# A nanobody against the strands of a transthyretin-like protein

The target was a transthyretin/hydroxyisourate hydrolase domain-containing protein from Actinomycetes. The site lay mostly on its β-strands, which offered both side chains to pack against and backbone groups for hydrogen bonding.

Target sequence: MKLSIHITDSAFGVAAADVDVLLRCHVDGGWKDLVRGRTGADGTLAVWSGAPLESGVYQLVCDLDGYYAILGTVPLHPRAIVEFRVSDPVADLHLPLVVSSHSCLSYRGVS

Starting nanobody (VHH): EVQLVESGGGLVQAGGSLRLSCVASGITISGKYMAWYRQPPGNERDWVATISIDMIYYADSVKGRFTVSRDNAKNTLYLQMNSLEPEDTATYYCWDNYNQIWGQGTLVTVSS

The two are predicted to dock like this:
Amino acid sequence: MKLSIHITDSAFGVAAADVDVLLRCHVDGGWKDLVRGRTGADGTLAVWSGAPLESGVYQLVCDLDGYYAILGTVPLHPRAIVEFRVSDPVADLHLPLVVSSHSCLSYRGVS
Amino acid sequence: EVQLVESGGGLVQAGGSLRLSCVASGITISGKYMAWYRQPPGNERDWVATISIDMIYYADSVKGRFTVSRDNAKNTLYLQMNSLEPEDTATYYCWDNYNQIWGQGTLVTVSS
């Protein structure tokens, strides 16, 4: 199973590098943290790879305040939270995220 | 220059135990997704165990026999392998999910 994210900054037409990302899973009415990472120079992060990811509901929490602080901007969304379902523990999932200081767009990418 | 160096492999009789070590350099492993994989002779690399922030996962074939842990002060990941079976014979690899890197591996041979 590979779960990946690709963050792009539409305001500047560039990859969103050094964005902090948290993966967490919904368990027993709450959230358990699984892994933290940071996007690379190309805006990508391999969030989870190799092991199966159990069926359930998950969130990717992306720190936009931290990213835009370096650029001197206060974003409308201090973080982007993408909640998604995993139905097949071994299937790959790619989640592009397009951000600006005023918008967030997420969808399932073609891997 | 991130590096992972596995050690502790060797020849062991069925039913025996070994503890593998993976010493990391160039990264801090505390609070990170780290994993153990193994590659049996002539076969593909298989997932064994994962340690994450709040959760630990094991492959069904090793549950109850293998335990993953880490020592943050030594920046070292461990795999305690008990009740070893001949089917556990493989080269064991440490995996750093964030940097997408493998260690060089340590060979475990379990004789019947």

Residues are numbered sequentially along each chain, without an antibody numbering scheme. The nanobody's CDR2 loop ran beside target residues Lys32 to Arg36, CDR1 met the target's Val35 and Trp48, and CDR3 reached the region around its Ser49. All structures were predicted, and every statement about binding rests on a computed assessment of those structures, with nothing measured. Each candidate was made by a script from the best design so far, called the template.

## CDR3 and CDR1 beside target Ser49

The first candidate carried N97H in CDR3, where the binder's Asn97 had hydrogen-bonded to the backbone of target Val47 and Ser49 and to the Ser49 side chain. Predicted binding was far weaker. No reliable pose emerged, which suggested that, in this template, a histidine ring could not readily take over from the smaller amide.

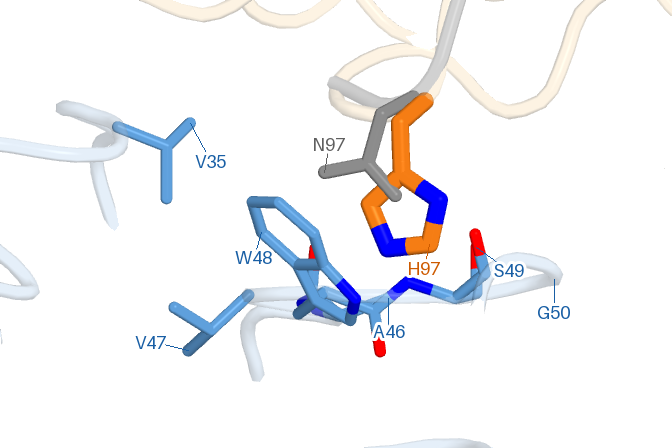
N97H laid onto the template's pose, with the old side chain in gray, the new one in orange and target residues, including Val47, Trp48 and Ser49, in blue. In every panel, a dashed line is a polar contact in that particular model; the text goes by what most predictions agree on, which may be fewer bonds.

In CDR1, Y33D replaced a tyrosine that lay against target Val35 and Trp48 and hydrogen-bonded to the Ser49 backbone. This candidate was expected to be a much weaker binder, and its placement was uncertain. A short, charged aspartate was probably a poor partner for two hydrophobic side chains, since burying a carboxylate means stripping away its water.

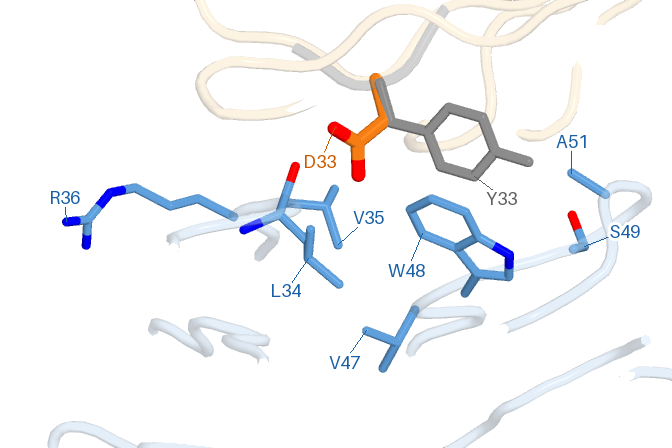
Y33D overlaid on the template's pose, near target Val35, Trp48 and Ser49.

## CDR2 along the target strand

D54N exchanged an acid for its neutral amide. The binder's Asp54 had packed against target Lys32 and Asp33 and hydrogen-bonded to the Asp33 backbone, with the two negative charges close together. Predicted binding became weaker, and the complex could not be modelled with confidence. Any relief of repulsion was apparently outweighed, perhaps by lost attraction to target Lys32.

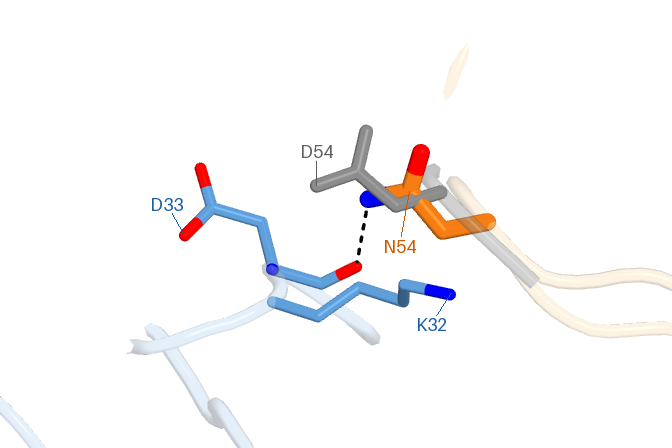
D54N beside target Lys32 and Asp33.

The binder's Ser52 touched target Leu34 and hydrogen-bonded to its backbone, and S52G removed that side chain. The result was far weaker predicted binding, with no dependable pose. Glycine offers little packing surface and frees the backbone, so it may have loosened the loop.

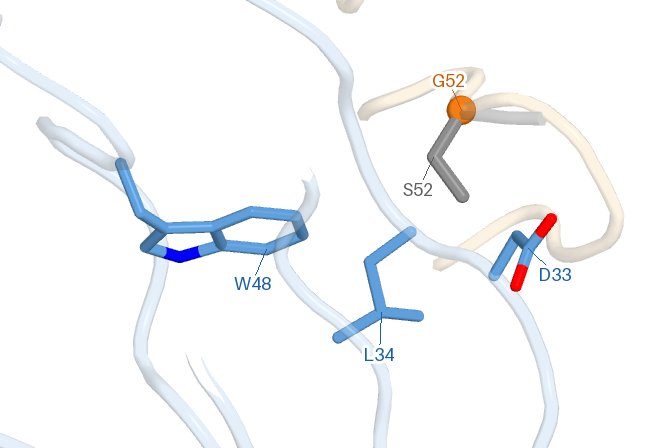
S52G laid onto the template's pose, near target Asp33, Leu34 and Trp48.

## The base of CDR3

W95F put a smaller aromatic ring in place of the binder's Trp95, which only grazed target Ser49. The candidate was expected to bind far more weakly and could not be placed reliably. So slight a contact did not explain the loss, although the tryptophan may have supported the nanobody's own loops.

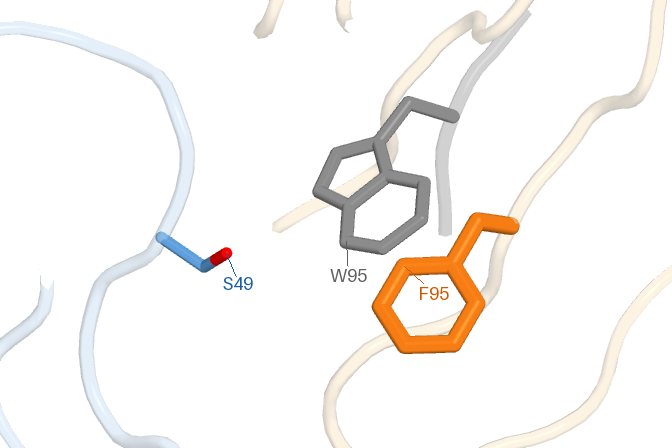
W95F next to target Ser49.

W95R replaced the same lightly touching tryptophan with a flexible, positively charged side chain. Predicted binding was again much weaker, and the pose was unresolved. Since neither a smaller ring nor a long cation served, the size and shape of the indole seemed to matter. The template kept Trp95.

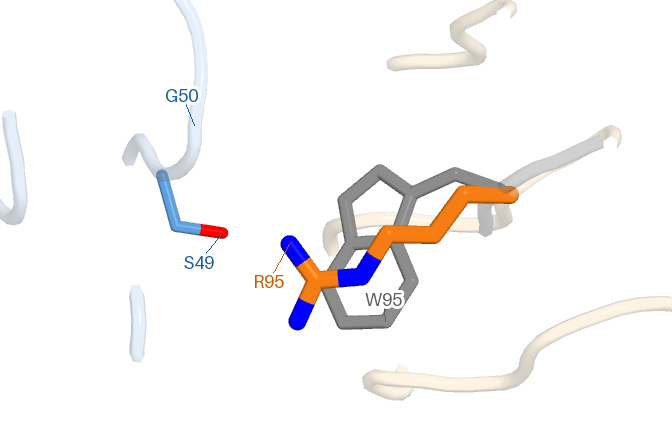
W95R overlaid on the template's pose, beside target Ser49 and Gly50.

## The hydrophobic patch and its flanks

Y33V placed a small, branched side chain where the binder's tyrosine had met target Val35, Trp48 and the Ser49 backbone. Predicted binding was about the same, and the template was retained. Valine preserved both packing contacts without the hydrogen bond, suggesting that hydrophobic contact was this position's main job. Elsewhere the binder gained contacts with target Gly50 and Ala51 but lost others, including the hydrogen bond from its Ser52 to target Leu34.

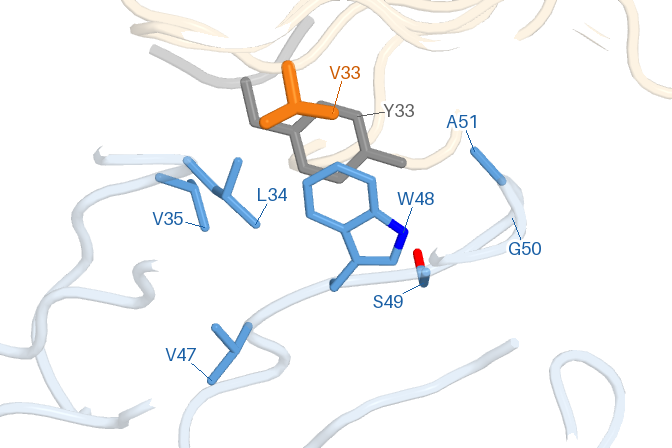
Y33V among target Val35, Trp48 and Ser49.

The next candidate combined D54G and Y98P. The binder's Asp54 had rested on target Lys32 and Asp33, while its Tyr98 lay against target Gly37, Arg38 and Leu45 and hydrogen-bonded to the Arg38 backbone. Together the changes made predicted binding far weaker and left no trustworthy pose. Glycine and proline both alter backbone preferences, so either loop could have been disturbed.

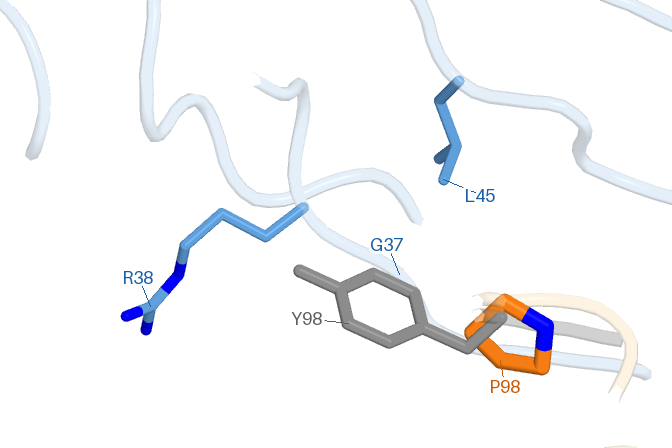
Y98P laid onto the template's pose, near target Gly37, Arg38 and Leu45.

S52T added a methyl group to the binder's serine that had touched target Leu34 and bonded to its backbone. Predicted binding was stronger, and this candidate became the template. Thr52 lacked the hydrogen bond but packed against both Leu34 and Trp48 of the target. Bridging those hydrophobic side chains was probably worth more than the polar contact.

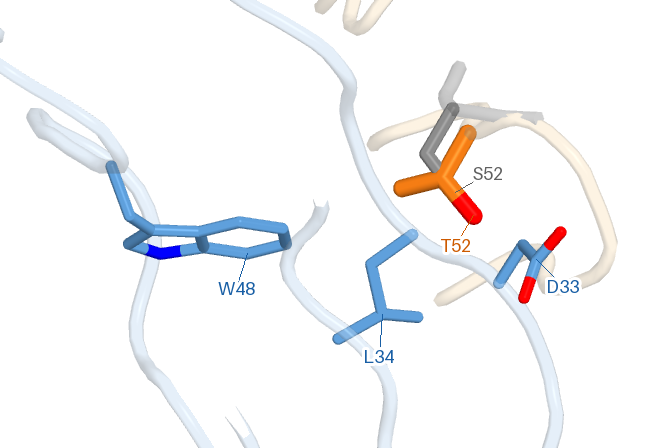
S52T with target Asp33, Leu34 and Trp48.

With Thr52 in place, Y33L changed the CDR1 tyrosine, which now contacted target Val35 and Trp48 and hydrogen-bonded to the backbone of Ser49 and Ala51. The candidate was expected to be a stronger binder, and Leu33 was carried forward. Leucine held both packing contacts and gave up the hydrogen bonds. The binder's Asn97 also gained contact with target Trp48, while its Tyr57 left target Leu34. A medium-sized aliphatic group seemed to fit the patch more comfortably than the ring.

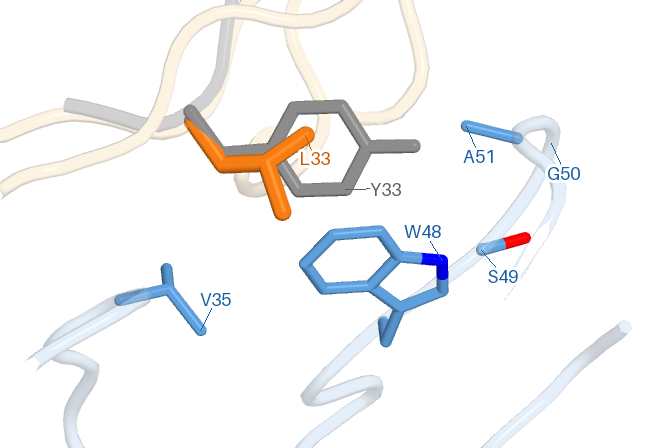
Y33L near target Val35, Trp48, Ser49 and Ala51.

L33W then put the largest aromatic side chain where the binder's leucine met target Val35 and Trp48. Much weaker binding was predicted, without a credible pose. Hydrophobic character alone appeared insufficient, and the indole was probably too bulky for a space that had accepted valine, leucine and tyrosine.

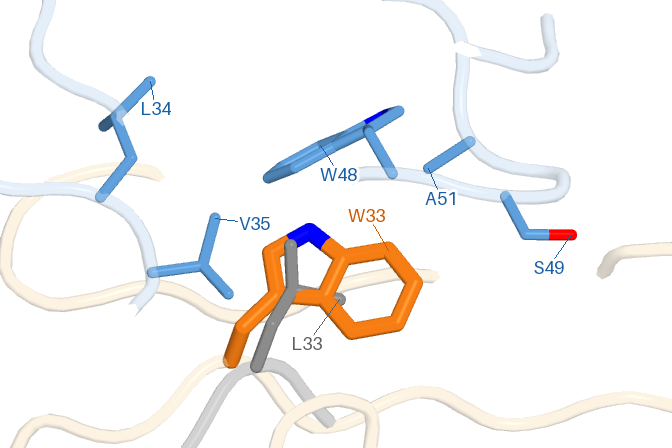
L33W beside target Leu34, Val35 and Trp48.

L33V and T52D came together, altering the binder's leucine on target Val35 and Trp48 and its threonine on target Leu34 and Trp48. This pair was expected to bind far more weakly, and its position on the target was unclear. The aspartate was the likelier cause, because it brought charge to a hydrophobic surface and valine had been tolerated earlier. Neither change was tested alone in this template, however.

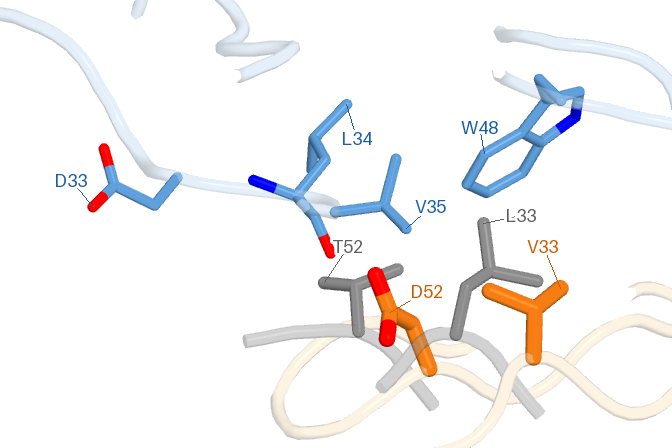
T52D and L33V with target Asp33, Leu34, Val35 and Trp48.

## The polar contacts of CDR2 and CDR3

D54L and Y98F made two binder positions less polar. Asp54 still lay against target Lys32 and Asp33, bonded to the latter's backbone, and Tyr98 now touched only target Gly37 and Leu45. Predicted binding was far weaker, and no firm pose was found. Leucine may have suited its charged neighbours poorly, but its effect could not be separated from the loss of the tyrosine hydroxyl.

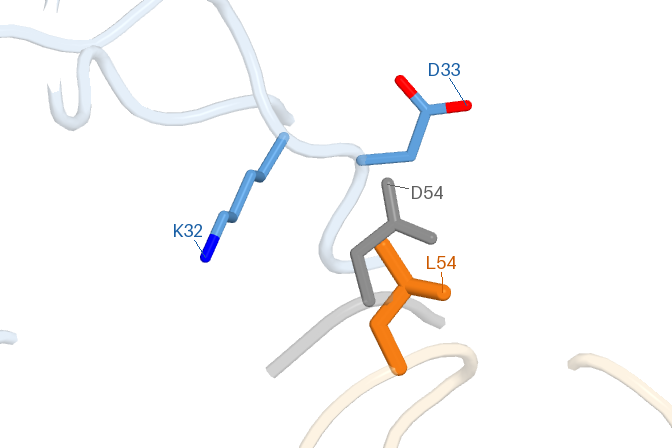
D54L next to target Lys32 and Asp33.

N97H was tried again, now alongside Leu33 and Thr52. In this template the binder's Asn97 hydrogen-bonded to the backbone of target Val47 and Ser49 and touched Trp48. This time predicted binding was stronger, and the change was kept. His97 retained both backbone bonds and packed against target Trp48 and Ser49. Elsewhere in the binder, Tyr57 regained target Leu34, Tyr37 lost a bond to the target's Ala51 backbone, and Tyr98 lost its packing. The same change had been very unfavorable in the starting design, so one or both of the intervening changes had probably adjusted the fit around target Trp48 enough to admit the ring.

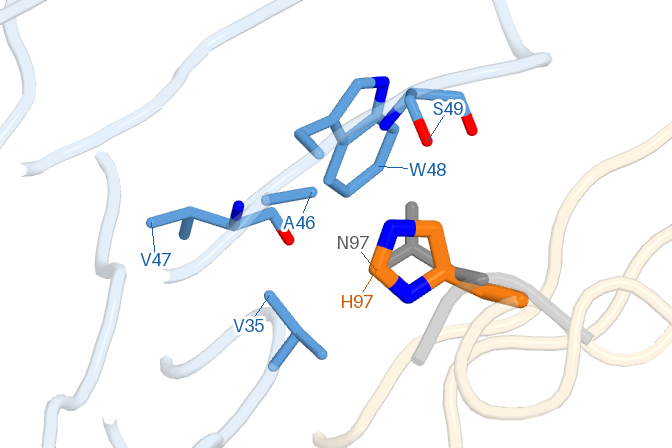
N97H among target Val47, Trp48 and Ser49.

D54G was next made alone, removing the binder's acidic side chain from beside target Lys32 and Asp33. The candidate was expected to be a much weaker binder. Gly54 kept the backbone-to-backbone hydrogen bond with target Asp33 but lost the other bond to that backbone and the packing on both residues. A new contact between the binder's Trp47 and target Ala51 did not compensate. The side chain therefore seemed to contribute something that backbone pairing could not supply.

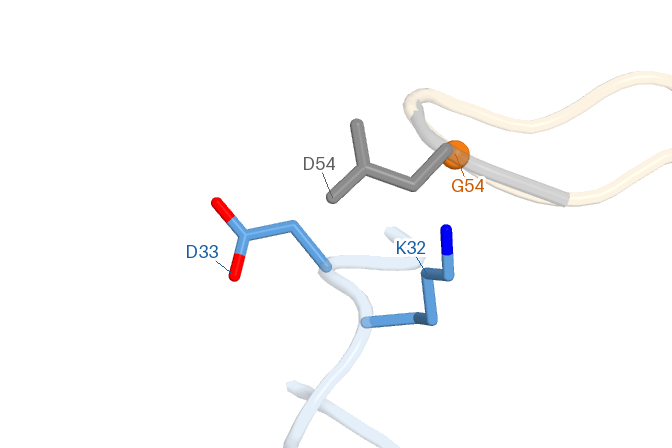
D54G alongside target Lys32 and Asp33.

D54E lengthened that same acid, which touched target Lys32 and Asp33, and Y98D replaced a binder tyrosine that no longer had a consistent partner on the target. Predicted binding grew stronger, and both changes entered the template. Glu54 reproduced the aspartate's packing and hydrogen bonds, still near the like charge of target Asp33, while Asp98 made no lasting contact. The contacts did not explain the gain, and neither change could be credited alone.

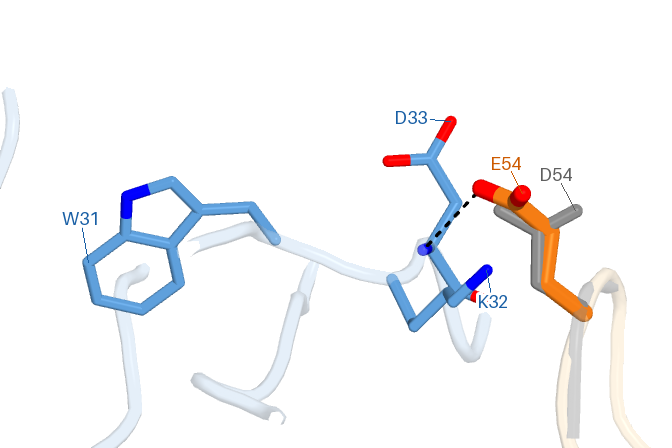
D54E near target Trp31, Lys32 and Asp33.

## The interface as a whole

That candidate was the best overall, carrying Y33L, S52T, D54E, N97H and Y98D. Its interface was modelled with confidence, and its predicted binding was far stronger than that of the starting nanobody.

Final sequence: EVQLVESGGGLVQAGGSLRLSCVASGITISGKLMAWYRQPPGNERDWVATITIEMIYYADSVKGRFTVSRDNAKNTLYLQMNSLEPEDTATYYCWDHDNQIWGQGTLVTVSS

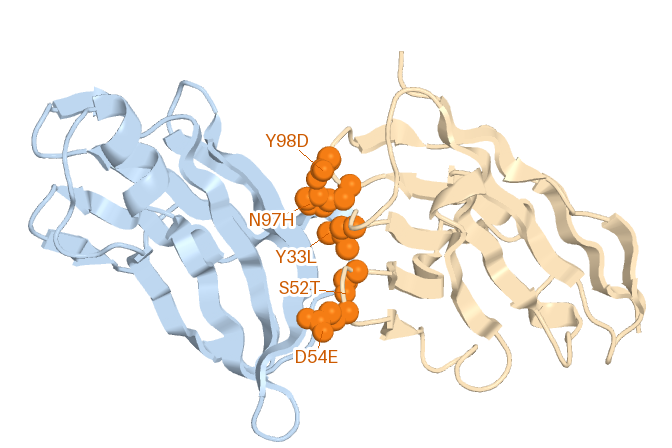
The final complex, with the target in pale blue, the binder in pale orange and the side chains that differ from the start as orange spheres.

The predictions favored a binder that covered the target's Leu34, Val35 and Trp48 with moderately sized side chains. Leucine did best at binder position 33 and threonine at 52. With those two present, histidine was preferred at 97, where it combined packing on target Trp48 with a hydrogen bond to the Ser49 backbone.

Along the target strand, the favored arrangement paired the backbones of binder Ile53 and Glu54 with target Leu34 and Asp33, with binder Met55 and Tyr57 packing alongside. Every candidate without an acid at position 54 had weaker predicted binding, despite the nearby negative charge. The binder's framework residues Tyr37, Trp47 and Thr50 completed the surface but were never varied. Tryptophan was preferred at 95, where it finally lay against target Ser49 and Gly50, whereas position 98 ultimately needed no aromatic ring.

The predictions argued against an acid or a very bulky ring at binder position 33, glycine at 52 or 54, replacement of Trp95 and, less certainly, an acid at 52.